# Shaping a minibinder against a Gemmataceae protein

A loop phenylalanine, with a proline beside it, marks the site addressed here on a carboxypeptidase regulatory-like domain-containing protein from Gemmataceae.

Target sequence: MRFLPIPIVSVLWVLGTGPACAADDGALKVTTQRGGPAVESVAVFRTKDGKRDEVGPALTDFAKAKPLPGTGPFEVWVKPKGGLAVKVHDKLVVPAGTAHELKLGDVLGVVEVFGDTFPRADKIVLTDTRDPGPGEKGHVAVQSARDYRTEMAVPPGTYAVWVVPANGACAQKVEDNVRVQAGRSVKVGD

Starting binder: QMKFLSYSDLKKMSVAELEAEIAKAERYIEKDKAKGNEKNVANLEFYREILLKVLKAKKAAEAAQ

Predicted structure:
């Protein structure tokens, strides 16, 4: 009766340090869409027991993958150039040693508001359909732009469109139910 | 208080319906001016400008037929 616990444990340790024991993080690889809205950065947050922390610096060079420690769940936010950051994933899971490809065209659509129909504006704002509008208590902008004809990137969903007049009048809801699909552009106005 | 219609709703309106909506907005403007309600007047004037632009586009489309 021979017992070789130490050599077997050492052999198991070597086997346990193989690919299955590798300390490789998961990764996030961002893929831009040709002709899509310009994106400044992608940020990742980790939520555990209600506590939310940012996972490393926001990714700005999309040729590089962003390492993700642990498997998540992760919140993923995309910041368009000149716009507001929007949440595209609430609870993303990325197994260790794997890469998740975030195709921006799969998680964002675009609204573009044309000023030939609407008077001069200080800004254009997209909100949830139940939002009370800019300047009102409880208002939350989903996306905004300073000018008409700006590609306003948002997650797929249904939005209200508000124009904040340059003359100081109250924000006016010019569309109440704009459906936005990923990879698609919706034009409001002419 | 006058209810403002969305751009999608205005596009569906006939020339006659748009002219009626403009007349309604103008009546509310006069009423709110008389009350000194400058905020409501400004809101109504912005809406009336949209109505006028939609009406102009619709009349141009009908003339082209």
């Amino acid at each position: 009766m021979r017992f070789l616990p130490i050599p077997i444990v050492s052999v198991l340790w070597v086997l346990g340090t193989g690919p299955a024991c590798a300390a490789d993080d998961g990764a996030l690889k961002v893929t831009t869409q040709r002709g899509g809205p310009a994106v400044e950065s992608v940020a990742v947050f980790r939520t555990k027991d209600g506590k939310r922390d940012e996972v490393g610096p926001a990714l700005t060079d999309f040729a590089k993958a962003k390492p993700l420690p642990g498997t998540g769940p992760f919140e993923v936010w995309v910041k368009p150039k000149g716009g507001l950051a929007v949440k595209v994933h609430d609870k993303l899971v990325v197994p260790a040693g794997t890469a998740h490809e975030l195709k921006l065209g799969d998680v964002l659509g675009v609204v573009e508001v044309f000023g030939d129909t609407f008077p001069r504006a200080d800004k254009i704002v997209l909100t949830d359909t139940r939002d009370p509008g800019p300047g009102e208590k409880g208002h939350v902008a989903v996306q905004s732009a300073r000018d008409y004809r700006t590609e306003m990137a948002v997650p797929p969903g249904t939005y209200a469109v508000w124009v904040v007049p340059a003359n100081g009048a109250c924000a006016q809801k010019v569309e109440d139910n704009v459906r936005v699909q990923a990879g698609r552009s919706v034009k409001v106005g002419d | 208080q006058m209810k403002f219609l969305s751009y999608s709703d205005l596009k569906k309106m006939s020339v006659a319906e748009l002219e009626a909506e403009i007349a309604k907005a103008e009546r509310y403007i006069e009423k709110d001016k008389a009350k000194g309600n400058e905020k409501n007047v400004a809101n109504l004037e912005f809406y009336r400008e949209i109505l006028l632009k939609v009406l102009k586009a619709k009349k141009a489309a009908e003339a082209a037929q």

The binder has 65 residues, so all residues numbered above 100 belong to the target. Binder helix 1 meets a target strand at Val174 and Glu175, while helix 3 runs from Cys170 toward Phe118 and Pro119. Every structure, gain, loss and tie described here is estimated by computation rather than measured. Each round starts from the parent, the best design so far.

## Round 1: K53R

What happens when arginine replaces Lys53 in helix 3?

Result: The change is computed to be strongly favorable and is carried forward. Lysine only rests against Thr117. Arginine keeps that contact, reaches Phe118 and hydrogen-bonds to the backbone of Gly115 and Phe118. Its guanidinium group offers several donors, which probably suit the loop's carbonyls.

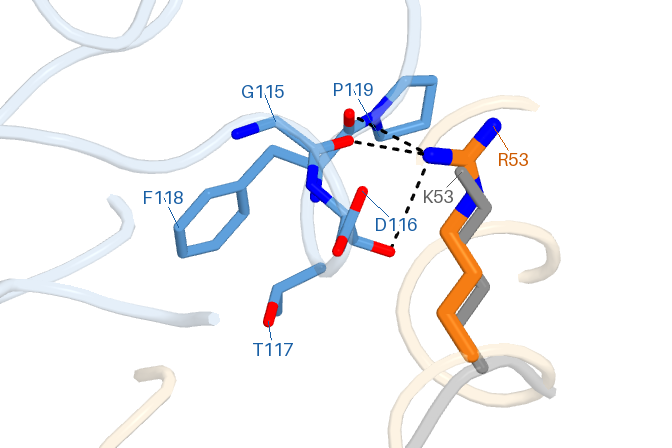
K53R near Gly115, Thr117 and Phe118, with the old side chain gray, the new one orange and target residues blue. In every panel, a dashed line is a polar contact in that particular model; the text goes by what most predictions agree on, which may be fewer bonds.

## Round 2: R53Y

How does tyrosine fare at the same position?

Result: It is computed to be highly unfavorable, so Arg53 stays. No reliable bound arrangement emerges. A rigid ring with one hydroxyl presumably cannot reproduce arginine's bonds to the loop.

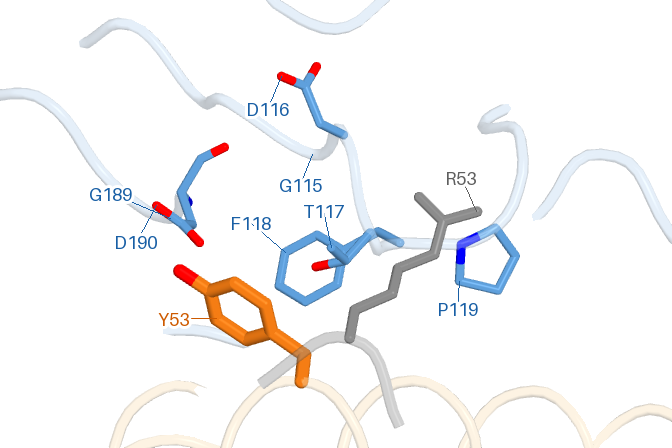
R53Y beside target Gly115, Thr117 and Phe118.

## Round 3: Y7H

What does histidine do in place of Tyr7 in helix 1?

Result: The computed effect is neutral, and the parent stands. Histidine loses tyrosine's contact with Glu175 but still touches Thr117, Phe118 and Gly189 and keeps the main-chain hydrogen bond with Val174. The larger ring appears dispensable.

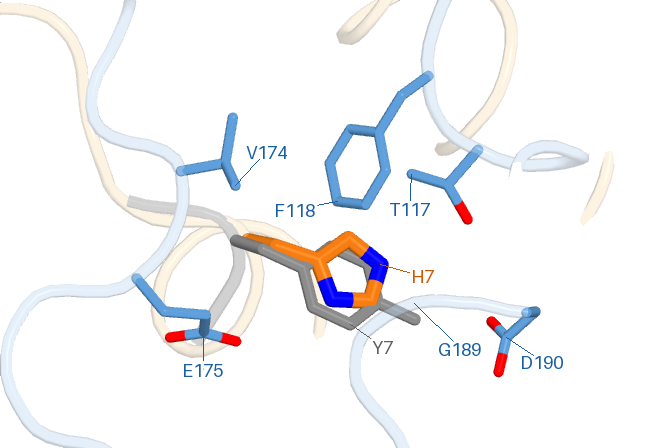
Y7H among target Phe118, Val174 and Glu175.

## Round 4: R53E

What follows from reversing the charge at binder position 53?

Result: Glutamate is computed to be very unfavorable and is dropped. The complex cannot be modelled with confidence, but a carboxylate cannot donate hydrogen bonds as arginine does, and nearby Asp116 may repel it.

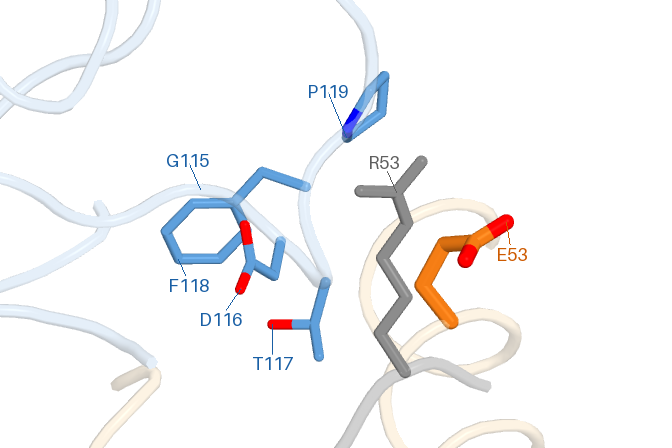
R53E beside target Gly115, Asp116 and Phe118.

## Round 5: Y7R

How does arginine compare with Tyr7?

Result: This swap is computed to be sharply unfavorable, and tyrosine remains. With no dependable placement of the binder, the cause is uncertain. A long, charged chain may fit poorly where tyrosine lies against Thr117 and Phe118.

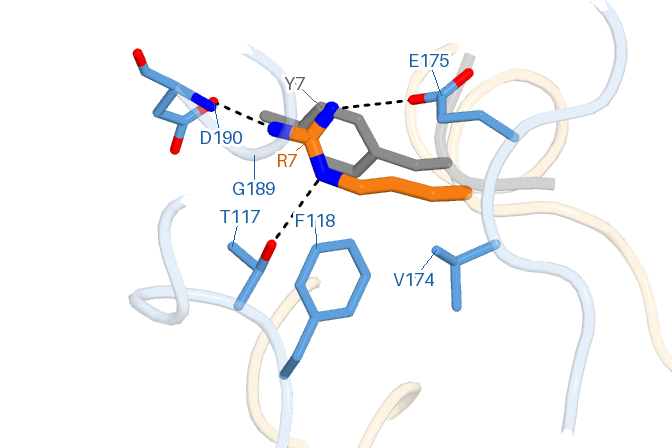
Y7R among target Thr117, Phe118 and Glu175.

## Round 6: A23K and A57K

What if lysines replace both Ala23 in helix 2 and Ala57 in helix 3?

Result: Together they are computed to be favorable, and both enter the parent. Neither alanine touches the target consistently, nor does Lys23. Lys57, however, lies against Asp116 and hydrogen-bonds to Thr117 and the backbone of Gly189 and Asp190, while Arg53 stops packing against Phe118. An amine in this acidic patch is the likelier source of the gain, though this round cannot separate the changes.

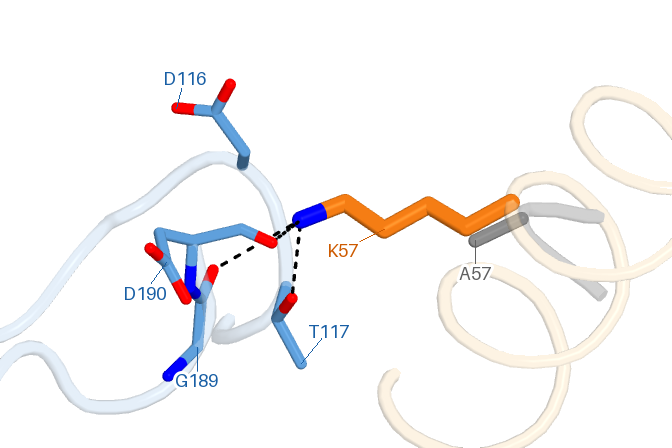
A57K with target Asp116, Thr117, Gly189 and Asp190.

## Round 7: Y7N

What comes of trading Tyr7 for a small amide?

Result: Asparagine is computed to be favorable and is kept. It gives up contact with Thr117, Val188 and Gly189 but still touches Phe118 and Glu175 and retains the main-chain bond with Val174. A new hydrogen bond to Glu175 may outweigh the lost packing.

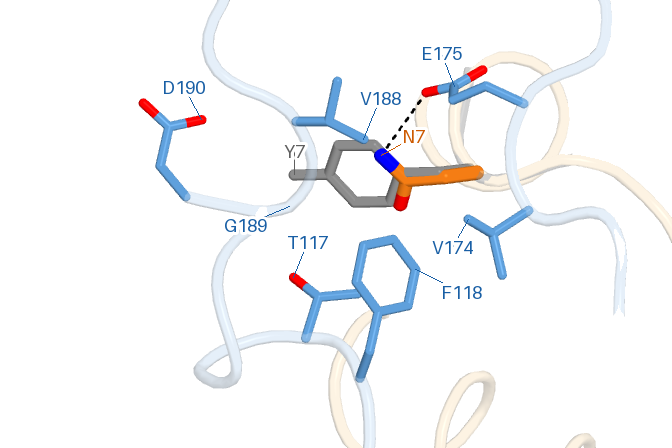
Y7N among target Phe118, Val174 and Glu175.

## Round 8: K39E

What is the effect of turning Lys39, early in helix 3, into glutamate?

Result: The reversal is computed to be neutral and is not adopted. Glutamate still touches Cys170 but lacks lysine's bond to the Gly168 backbone, and binder Tyr47 loses contact with Gln172. Those interactions seem to matter little.

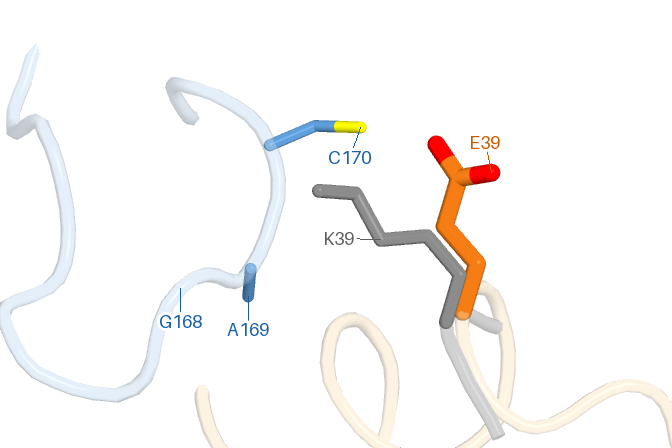
K39E beside target Gly168, Ala169 and Cys170.

## Round 9: N7R

How does arginine fare in place of Asn7?

Result: A strongly unfavorable effect is computed, so Asn7 stays. Arginine keeps the Val174 bond, adds contact with Thr117 and Gly189, and forms a salt bridge with Glu175. Elsewhere, Asn43 gains a backbone hydrogen bond to Gln172 and Arg53 regains packing against Phe118, while Tyr47 leaves Gln172. These contacts do not explain the loss.

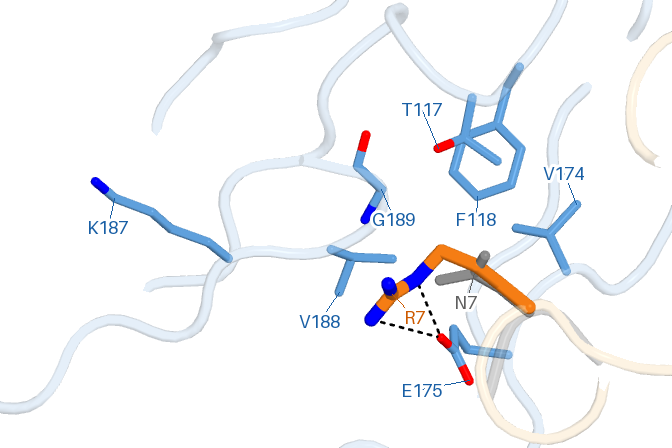
N7R among target Thr117, Phe118, Glu175 and Gly189.

## Round 10: F46H

What happens when Phe46, midway along helix 3, becomes histidine?

Result: The change is computed to be highly unfavorable and is discarded. Phenylalanine covers a nonpolar patch formed by Pro119, Val163 and Pro165, whereas the variant has no trustworthy bound model. A smaller, polar ring probably matches that surface poorly.

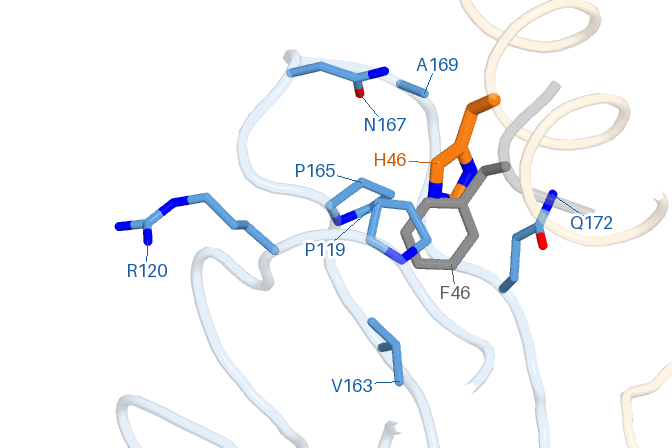
F46H facing target Pro119, Val163 and Pro165.

## Round 11: A42P

What does proline do in place of Ala42 in helix 3?

Result: Its computed effect is neutral, leaving the parent as it is. Both residues touch Ala169, although with proline Lys39 loses contact with Cys170. Proline often disrupts helices, but may be tolerated this early in one.

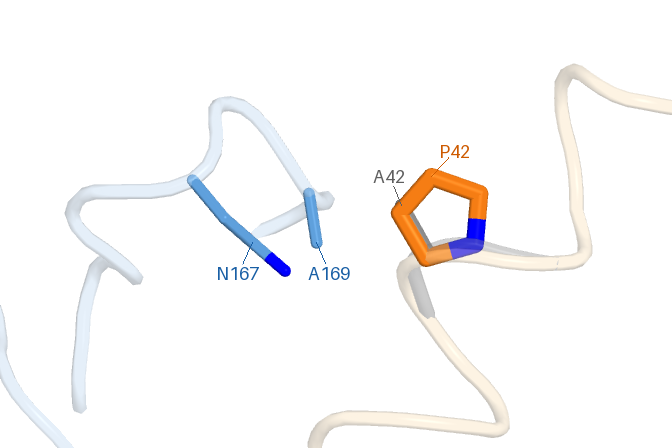
A42P beside target Asn167 and Ala169.

## Round 12: D9N

What if Asp9 in helix 1 becomes uncharged asparagine?

Result: This is computed to make little difference, and Asp9 remains. Neither residue makes lasting contact with the target, which fits the tie.

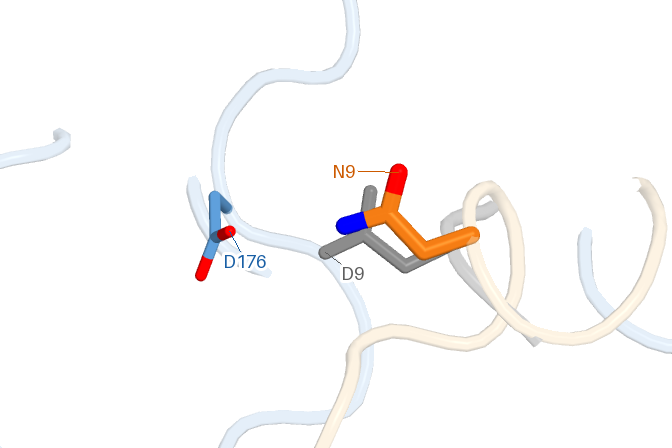
D9N with target Asp176.

## Round 13: N7K

How does lysine compare with Asn7?

Result: Lysine is computed to be very unfavorable and is not kept. Asparagine's bonds to Val174 and Glu175 give way to an uncertain complex. Taken with both arginine variants, this suggests that the position resists long, positive side chains despite the neighboring glutamate.

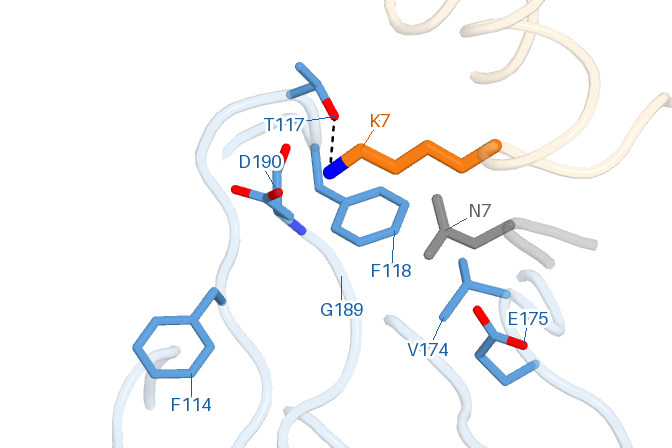
N7K among target Phe118, Val174 and Glu175.

## Round 14: K57A

What happens if Lys57 returns to alanine while Lys23 stays?

Result: The reversion is computed to be strongly unfavorable, so Lys57 is retained. Alanine loses the contacts with Asp116, Thr117, Gly189 and Asp190. This isolates position 57 and supports crediting it with the gain in round 6.

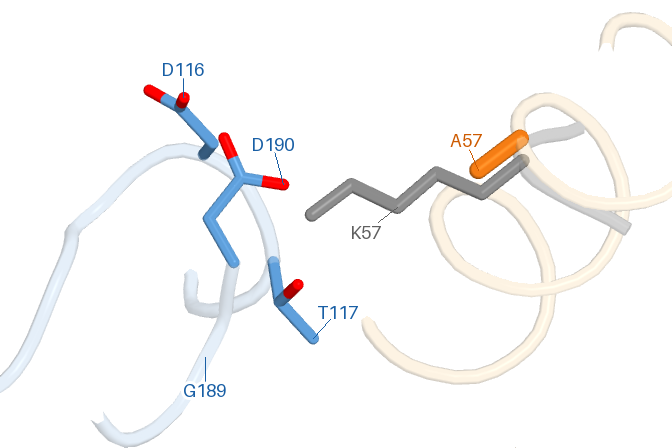
K57A with target Asp116, Thr117, Gly189 and Asp190.

## Round 15: R53K

How does the original lysine at position 53 fare in this parent?

Result: It is computed to be unfavorable, and Arg53 stays. Lysine bonds to the Gly115 backbone and touches Thr117 and Phe118, but lacks the Phe118 backbone bond and the Pro119 contact. Tyr47 also leaves Gln172. A positive donor seems to do part of the job, with arginine's broader head spanning the loop better.

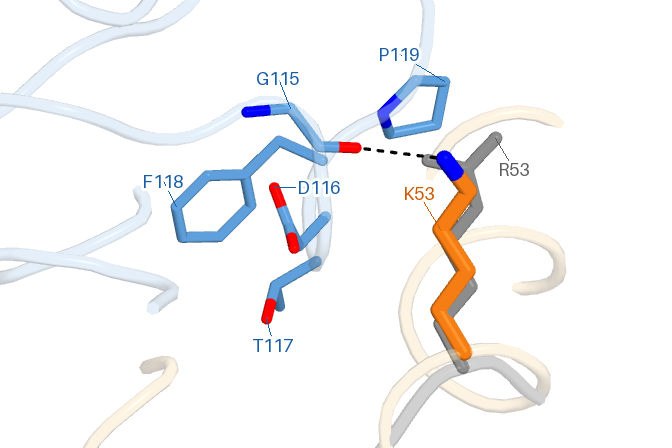
R53K beside target Gly115, Phe118 and Pro119.

## Round 16: F46L

What does leucine do in place of Phe46?

Result: The computed effect is sharply unfavorable, and phenylalanine remains. No convincing bound arrangement is found. Since histidine also fares badly, covering Pro119, Val163 and Pro165 probably takes a side chain that is both broad and nonpolar.

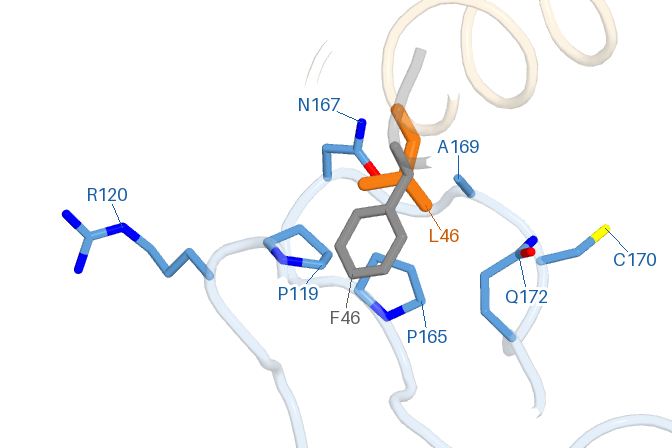
F46L facing target Pro119, Pro165 and Gln172.

## Round 17: I50R

What follows when arginine replaces Ile50 in helix 3?

Result: Arginine is computed to be unfavorable and is set aside. It keeps contact with Pro119, trades Phe118 for Val174 and hydrogen-bonds to Gln172. Meanwhile Asn43 gains a backbone bond to Gln172, Arg53 packs against Phe118 and Tyr47 leaves Gln172. The additions may not repay the cost of putting a charge where isoleucine covers nonpolar surface.

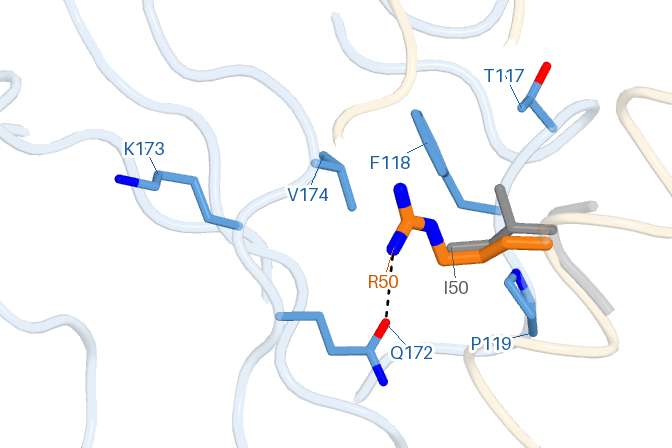
I50R among target Phe118, Pro119, Gln172 and Val174.

## The design with Y7N, A23K, K53R and A57K

The best design overall comes from round 7. It is computed to be far more favorable than the start, and its interface is predicted with confidence.

Final binder: QMKFLSNSDLKKMSVAELEAEIKKAERYIEKDKAKGNEKNVANLEFYREILLRVLKKKKAAEAAQ

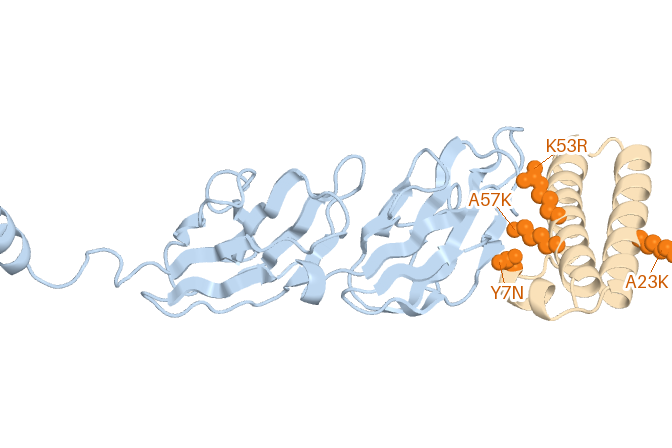
The final complex, with the target pale blue, the binder pale orange and side chains that differ from the start as orange spheres.

## What this target wants

The predictions favor positive hydrogen-bond donors late in helix 3: Arg53 for the backbone of Gly115 and Phe118, and Lys57 for the patch between Asp116 and Asp190. Beside them they favor nonpolar packing, with Phe46 over Pro119, Val163 and Pro165, and Ile50 against Phe118 and Pro119. In helix 1 they prefer compact Asn7, bonded to Val174 and Glu175. Binder positions 9, 39 and 42 each tolerate the one change tried.

In the binder, the predictions argue against arginine or lysine at 7, histidine or leucine at 46, arginine at 50 and alanine at 57. At 53, they disfavor lysine and, more strongly, tyrosine or glutamate.